The target is a bacterial YdhG-like domain-containing protein, and the sequence used here may be just one domain of it. Its binding site spans a set of strands bearing hydrophobic and polar side chains, the loops around them, and a helix near the C-terminus rich in arginine and lysine.

Target sequence: MKPAAKTVAGYLALLPAEQRTTLERLRRSILAAVPKATEGISYGVPTVFVDGRMLVSYGAAAKHCSFYPGSVLQLFAVDIKGYSTSKGTIRFPIGGALPAALVRKIVKARIAQQAAKAAQRKAR

Starting design, an 82-residue minibinder: SEVAELDVLISEILAAMAKEMNKDLDELDKETDNKDIKQLIKEMRQEIKNLKNYKPDEAMDRFISGIFDFPDKVEKKIEEMQ

A model of the two together, with the target as the first chain:
Amino acid sequence: MKPAAKTVAGYLALLPAEQRTTLERLRRSILAAVPKATEGISYGVPTVFVDGRMLVSYGAAAKHCSFYPGSVLQLFAVDIKGYSTSKGTIRFPIGGALPAALVRKIVKARIAQQAAKAAQRKAR
Amino acid sequence: SEVAELDVLISEILAAMAKEMNKDLDELDKETDNKDIKQLIKEMRQEIKNLKNYKPDEAMDRFISGIFDFPDKVEKKIEEMQ
């Protein structure tokens, strides 16, 4: 049984080298878009947090890597047309990359979504 | 094989995380009298049960996506009360 990782570094260290390198590239693109991020593990996958709330997650599978920005992904339907996707997930090949500009756009949309919801709660 | 072993590991991780999420849902259910939130809890539990119908990689993707959506759905129902 592969042990559950408790840190992002631990998770990445347990991966085969190609999956690890692929996700390290994604991780750098995400963190570049989120200057006040913290990182951890939520439900078994690396997760980026802002203000104590889950912002985005990512992970490796046997035959692909996944980026999990959630429902904001629907705003990028044209940009992601060439990728395998589901509602809140975009998949990309091991050894490949999501373009950094695309990752930045998606992450910033997620930040804006969370900020808008936080502002709505405080206005009440 | 390495692929088969990874699939088994992912399935075991999914089972443990599903149990953890159901525990979190139990806690939320005890803390609320809101029938719309209780319905969201019921729907999330059903989504978790349905994960067994997918291959491990797809089940993981679906589970994580649901986890991201659920707090937003709950907050939206709370806002609709106000």
């Amino acid at each position: 049984m592969k042990p559950a990782a408790k840190t992002v570094a631990g998770y990445l260290a347990l991966l085969p080298a190609e999956q690890r390198t692929t996700l390290e590239r994604l991780r750098r693109s995400i963190l570049a878009a989120v200057p006040k991020a913290t990182e951890g593990i939520s439900y078994g996958v690396p997760t980026v947090f802002v203000d104590g709330r889950m912002l985005v997650s990512y992970g490796a599978a046997a035959k692909h890597c996944s980026f999990y920005p959630g429902s904001v992904l629907q705003l990028f339907a044209v940009d992601i047309k060439g990728y395998s996707t589901s509602k809140g997930t975009i998949r990309f090949p091991i050894g490949g990359a999501l373009p950094a500009a695309l990752v930045r756009k998606i992450v910033k949309a997620r930040i804006a979504q969370q900020a808008a919801k936080a502002a709505q709660r405080k206005a009440r | 094989s390495e692929v088969a072993e990874l699939d088994v590991l992912i399935s075991e991780i999914l089972a443990a995380m599903a149990k953890e999420m159901n525990k979190d849902l139990d806690e939320l259910d005890k803390e609320t009298d809101n029938k719309d939130i209780k319905q969201l809890i019921k729907e999330m539990r059903q989504e978790i049960k349905n994960l067994k119908n997918y291959k491990p990689d797809e089940a993981m993707d679906r589970f994580i996506s649901g986890i991201f959506d659920f707090p937003d759905k709950v907050e939206k129902k709370i806002e609709e009360m106000q």

All structures and binding outcomes here are computed predictions, not measurements. The binder meets the target with helices 1 and 3: the first lies mainly against loops, while the third crosses the strands and reaches the basic helix. Each mutant is made from, and compared with, the best design so far, called the reference. Its mutations carry forward only if it becomes the new reference.

## Mutant 1: V3Y and D61V

Together, V3Y and D61V give a poorer predicted binder than the starting design. The binder's Val3, in helix 1, only grazes the target. Its Asp61, in helix 3, hydrogen bonds to target His64, Ser66 and Tyr68 and forms a salt bridge with Arg91. Valine can make none of those bonds, though with two changes and no reliable pose the cause is uncertain.

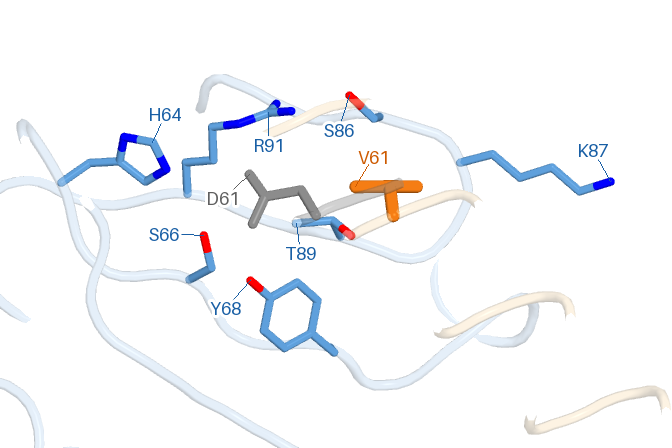
D61V, with the old side chain in gray, the new one in orange, and target residues including His64, Ser66, Tyr68 and Arg91 in blue. Each close-up shows one of several predicted models, with close polar atoms joined by dashes; the text counts only contacts that most of the models share.

## Mutant 2: V3E and E79D

With V3E and E79D, predicted binding is essentially unchanged. Glu3 forms a salt bridge with target Lys63, which the valine only brushed. Near the end of helix 3, Asp79 loses the faint contact that glutamate had with target Gln120. The added charge pair brings no net benefit, perhaps because exposed salt bridges compete with water.

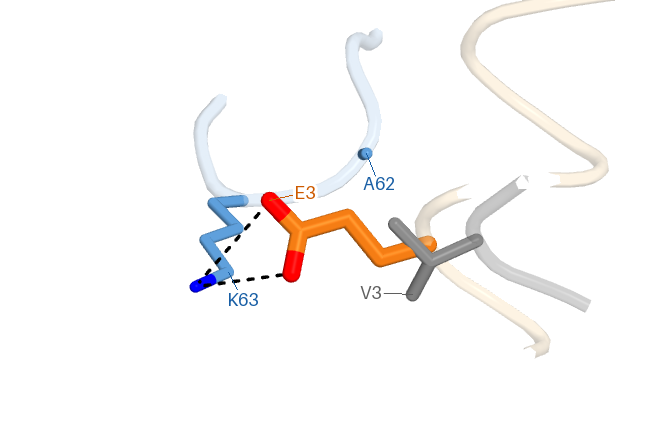
V3E beside target Ala62 and Lys63.

## Mutant 3: D61A and F68L

D61A with F68L leaves computed binding about level. Ala61 gives up the aspartate's polar bonds and retains only packing against target Thr89. Further along helix 3, Phe68 covers target Met54, Leu55, Val56, Ser57 and Arg110, whereas leucine reaches only Met54. New contacts elsewhere may compensate: binder Leu6 meets target Gln19, binder Ile13 meets target Gly44, and binder Asp57 hydrogen bonds to target His64.

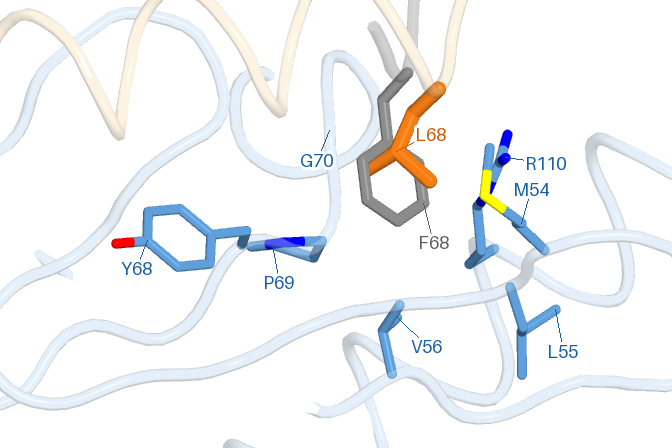
F68L among target Met54, Leu55, Val56 and Arg110.

## Mutant 4: I64R and I67R

Predicted binding is weaker after I64R and I67R. In the reference, these helix 3 isoleucines make hydrophobic contacts, Ile64 with target Val45 and Tyr68, and Ile67 with target Tyr43. The mutant cannot be placed with confidence. Two long, charged side chains probably suit this nonpolar patch poorly, since burying a charge means stripping away its water.

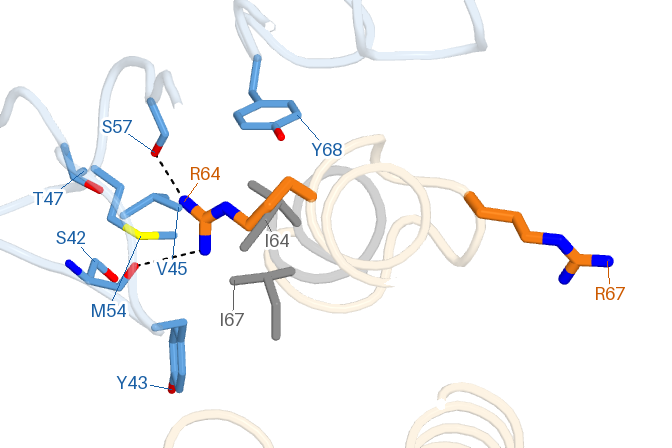
I64R and I67R near target Tyr43, Val45, Met54 and Tyr68.

## Mutant 5: I64L and F68W

I64L plus F68W makes the design less likely to bind, by the model. The original side chains rest on the target's strands, Ile64 against target Val45 and Tyr68, and Phe68 along target Met54 to Ser57. Both replacements remain hydrophobic, so leucine's different branching or tryptophan's larger ring may be at fault. There is no dependable pose to distinguish the two.

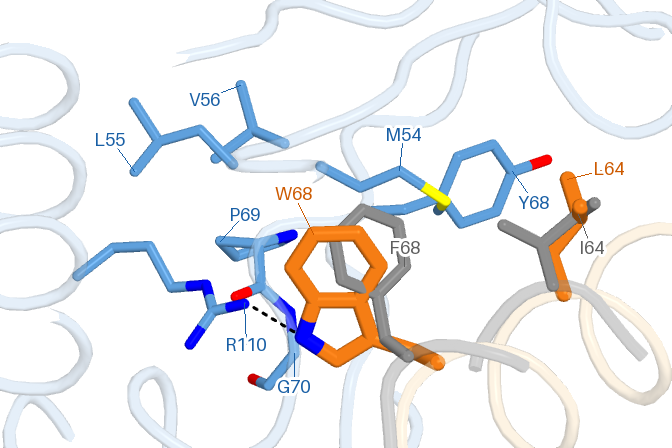
F68W and I64L, with target Met54, Leu55, Val56, Tyr68 and Arg110.

## Mutant 6: L6E and E12K

Computed binding goes down with L6E and E12K, both in helix 1. Beforehand, Leu6 sits against target Ala62 and Glu12 scarcely reaches target Met1; afterward, the binder's position is uncertain. Putting a carboxylate against alanine's methyl group is a plausible cost, although the charge reversal at position 12 may contribute.

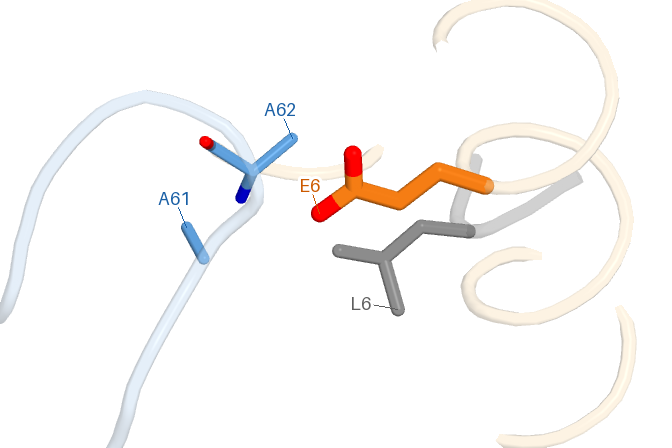
L6E overlaid on the reference pose, next to target Ala61 and Ala62.

## Mutant 7: E20H and E79W

E20H and E79W make little difference to predicted binding. His20, in helix 1, leans on target Tyr43 as the glutamate did. Trp79 extends a marginal contact with target Gln120 into packing against Gln120, Arg121 and Arg124, and binder Glu2 meets target Pro16. Covering these flexible, polar side chains with a large ring seems to add little.

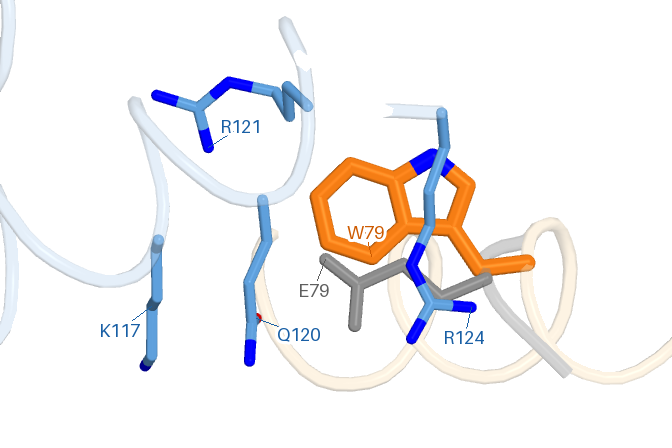
E79W alongside target Lys117, Gln120, Arg121 and Arg124.

## Mutant 8: D61E and F68L

Predicted binding is reduced when D61E accompanies F68L. No trustworthy pose emerges, but mutant 3 also carries Leu68 and holds level, so the difference between them lies at binder position 61. Glutamate keeps the charge that pairs with target Arg91 yet fares worse than alanine. Its extra methylene may not fit the space beside target His64, Ser66 and Tyr68.

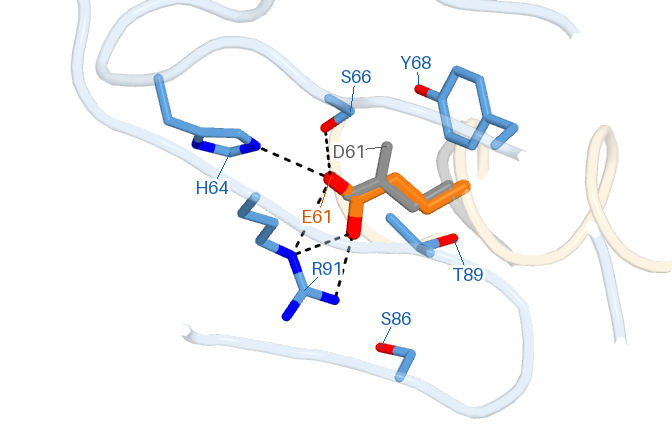
D61E facing target His64, Ser66, Tyr68 and Arg91.

## Mutant 9: M21Y and D61Q

M21Y combined with D61Q yields a much poorer predicted binder. Met21, in helix 1, originally lies against target Tyr43, and tyrosine is bulkier and stiffer. Gln61 is longer than aspartate and lacks the charge to pair with target Arg91. Crowding at either position could be responsible, but the mutant's contacts are unresolved.

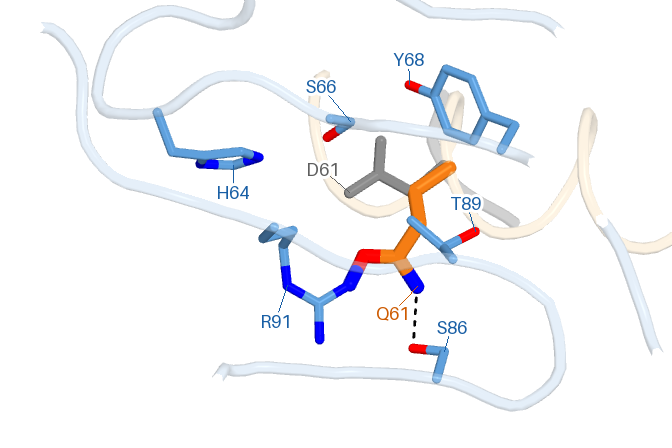
D61Q with target His64, Ser66, Tyr68 and Arg91 around it.

## Mutant 10: D57I and E75Q

With D57I and E75Q, computed binding goes down sharply. The two acids lie toward opposite ends of helix 3, Asp57 against target Ala61 and His64, and Glu75 in a salt bridge with target Arg121. The model finds no convincing arrangement for the mutant. Glutamine cannot keep the charge pair, and branched isoleucine may sit badly against the loop.

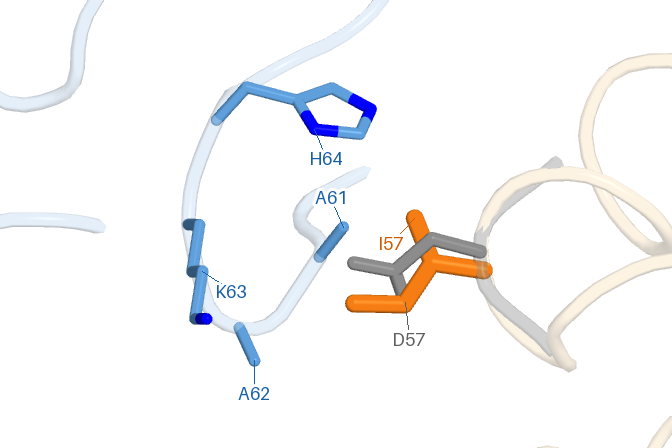
D57I superimposed on the reference pose, by target Ala61, Ala62, Lys63 and His64.

## Mutant 11: E12L and D72K

A design carrying E12L and D72K is far less likely to bind, by the model. In the reference, Glu12 is peripheral, while Asp72 in helix 3 forms salt bridges with target Arg110 and Lys117. Lysine would bring a positive charge between those two. Repulsion is a reasonable inference, though the pose is uncertain and neither mutation is tested alone.

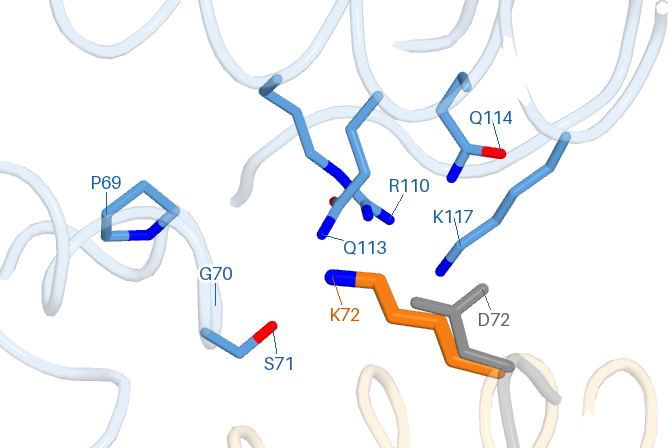
D72K laid onto the reference pose, near target Ser71, Arg110 and Lys117.

## Mutant 12: D61Y and F68L

Predicted binding is much weaker with D61Y and F68L. Although the new contacts cannot be read reliably, the Leu68 mutants offer a direct comparison at binder position 61: alanine is tolerated, glutamate is worse, and tyrosine is worse still. That order suggests limited room where the aspartate nestles against target Tyr68 and Thr89.

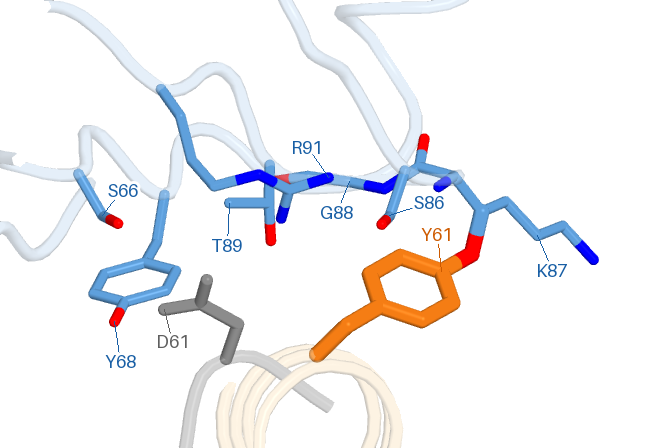
D61Y among target Ser66, Tyr68, Thr89 and Arg91.

## Mutant 13: M21E and E75F

M21E and E75F lower computed binding. The first puts a charge where methionine lies against the ring of target Tyr43, and the second puts a hydrophobic ring where glutamate pairs with target Arg121. Each appears to mismatch its partner, but without a settled pose their shares of the loss are unknown.

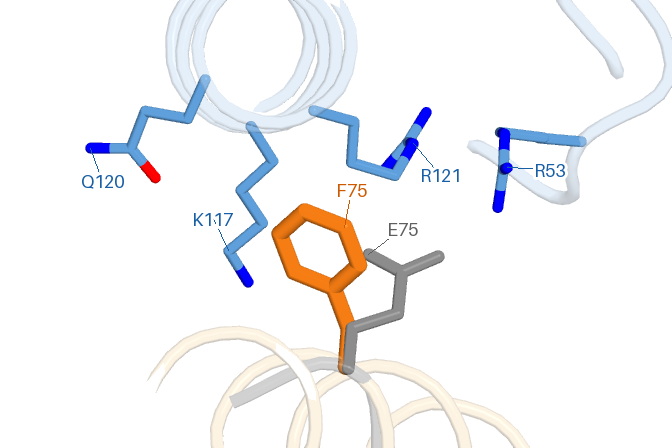
E75F placed on the reference pose, with target Lys117, Gln120 and Arg121.

## Mutant 14: V3L and I67Y

The V3L and I67Y mutant is a poorer predicted binder. In the reference, Val3 makes only glancing contact with target Ala62 and Lys63, while Ile67 packs against target Tyr43. A larger side chain with a polar tip may disturb that packing, though the modelled complex is too uncertain to show it.

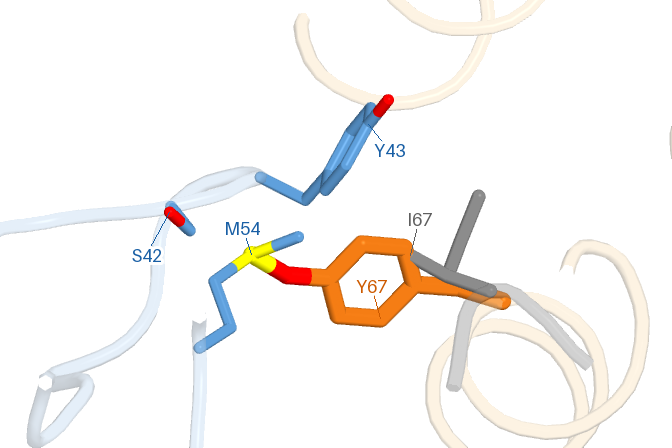
I67Y beside target Ser42, Tyr43 and Met54.

## Mutant 15: M60V and D61N

Predicted binding drops with the neighboring helix 3 mutations M60V and D61N. Met60 originally just skims target Tyr68, and the mutant has no well-defined pose. Asparagine is close to aspartate in size, but cannot form the salt bridge with target Arg91 and swaps a hydrogen bond acceptor for a donor. Since alanine is tolerated in mutant 3, lost charge alone is an unlikely explanation; a mismatched amide or valine's low helix propensity may matter.

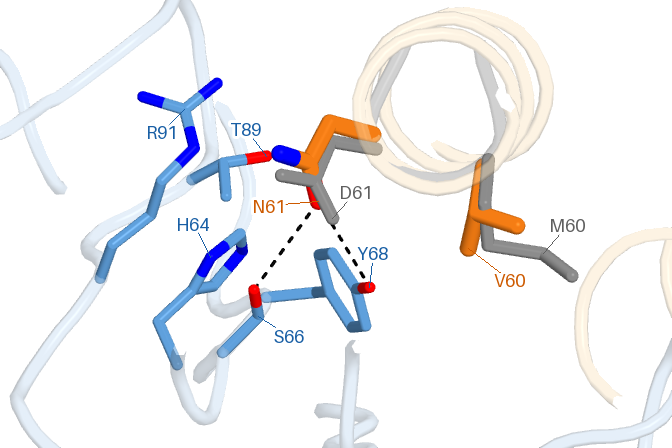
D61N and M60V near target His64, Ser66, Tyr68 and Arg91.

## Mutant 16: D72E and E79D

Predicted binding is much stronger with D72E and E79D, and this mutant becomes the reference. Glu72 keeps the salt bridge with target Arg110 and trades contact with Lys117 for a hydrogen bond to Ser71. Asp79 pairs with target Arg124, where the glutamate had only brushed Gln120. Binder Glu2 and Leu6 also gain contact with target Pro16, while binder Glu75 loses its packing on target Arg121 but keeps the salt bridge.

Both charges are preserved, so their placement seems to be what matters. E79D brings no gain alongside V3E in mutant 2, which hints that D72E or the combination is needed.

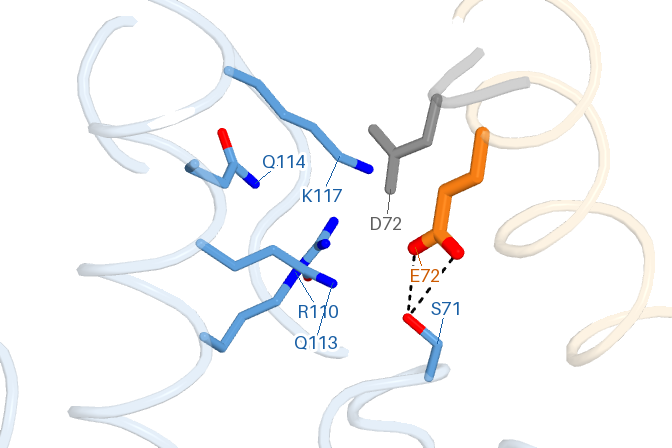
D72E with target Ser71, Arg110 and Lys117.

## Mutant 17: D7E and E75D

Computed binding goes up with D7E and E75D, and both join the reference. Position 7, in helix 1, hardly touches target Ala62 with either acid. Asp75 retains salt bridges with target Arg121 and Arg124 and adds a backbone hydrogen bond to the latter. Binder Glu72 and Ile78 now pack against target Lys117 and Arg124 respectively, while binder Phe63 loses target Tyr43. The shorter acid may let helix 3 sit closer to the basic helix.

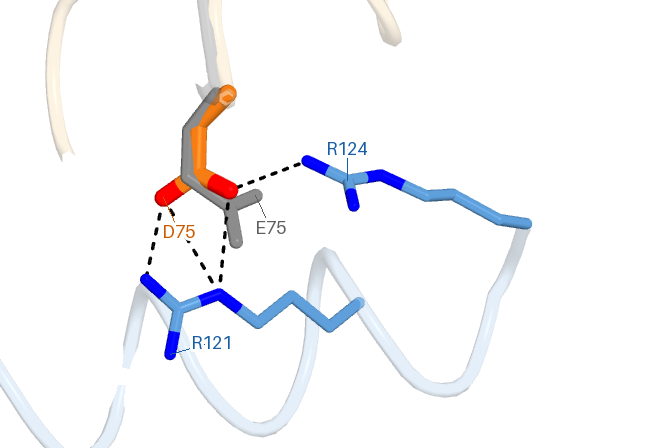
E75D opposite target Arg121 and Arg124.

## Mutant 18: M60H and S65Y

M60H and S65Y greatly reduce predicted binding, so neither is kept. His60 gains a hydrogen bond to target Tyr68. However, Ser65 in helix 3 had hydrogen bonded to target Thr89 and the backbone of Lys87, and tyrosine merely rests on Lys87 and Gly88. Binder Asp69 also loses its salt bridge with target Lys87, and binder Phe68 and Glu72 lose packing against target Gly70 and Lys117 respectively. Added bulk may be nudging the helix out of place.

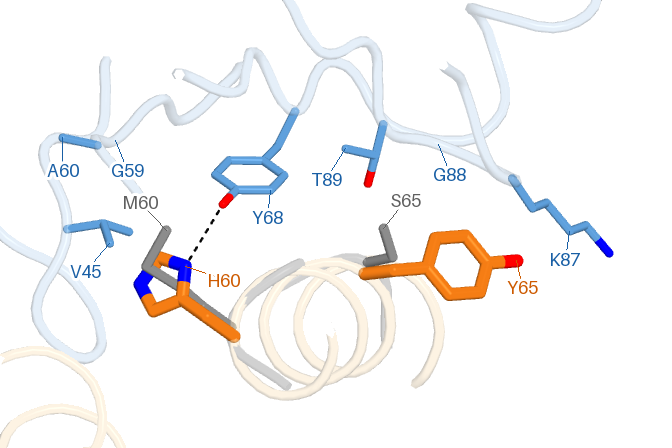
S65Y and M60H, with target Tyr68, Lys87, Gly88 and Thr89.

## Mutant 19: E2V and M17A

E2V and M17A, both in helix 1, produce a far better predicted binder, which becomes the reference. Val2 touches target Pro16 more lightly than glutamate did, Ala17 keeps methionine's contact with target Tyr43, and binder Phe63 returns to that ring. A smaller residue at 17 may let the tyrosine settle between the helices, but these modest contact changes do not explain the size of the gain.

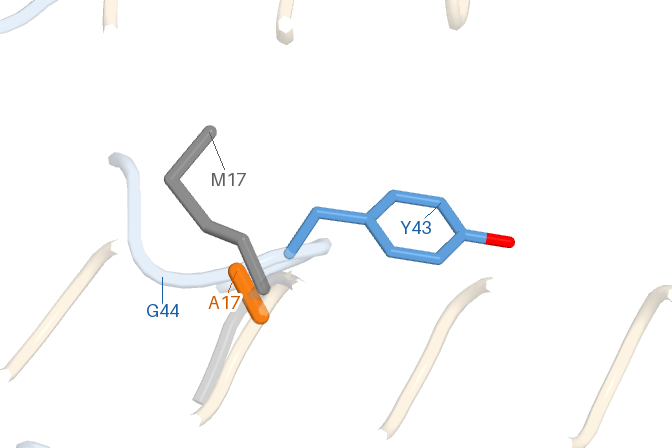
M17A next to target Tyr43 and Gly44.

## The final design and what the target favors

Mutant 19 is the best design overall, with a confidently modelled interface and much stronger predicted binding than the start. It carries E2V, D7E, M17A, D72E, E75D and E79D.

Final sequence: SVVAELEVLISEILAAAAKEMNKDLDELDKETDNKDIKQLIKEMRQEIKNLKNYKPDEAMDRFISGIFDFPEKVDKKIDEMQ

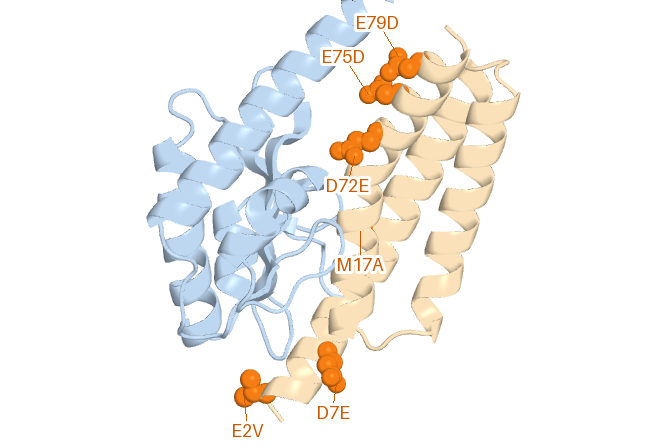
The final complex, with the target in pale blue, the binder in pale orange, and side chains that differ from the start as orange spheres.

The predictions favor a nonpolar center with carefully placed acids around it. Binder Ile64 and Phe68 cover the target's strands, although leucine at 68 is tolerated alongside alanine at 61. Binder Ala17, Met21, Phe63 and Ile67 surround target Tyr43, with hydrogen bonds from binder Glu20 and Asp24, and binder Leu6 rests on target Pro16 and Ala62.

Along helix 3, the model prefers compact polar residues facing the loops and strands: Asp57 at the target's Ala61 to His64 loop, Asp61 at target His64, Ser66, Tyr68 and Arg91, and Ser65 at target Lys87 and Thr89. Further along, it favors acids of the appropriate length, with Glu72 reaching target Ser71 and Lys117, Asp75 pairing with target Arg121 and Arg124, and Asp79 sharing Arg124.

The mutations come in pairs, so most single-position lessons are tentative. The predictions argue against side chains larger than aspartate at binder position 61, added bulk at 65, 67 or 68, charges at the hydrophobic positions 6, 21, 64 and 67, and removal of the acids at 57, 72 or 75.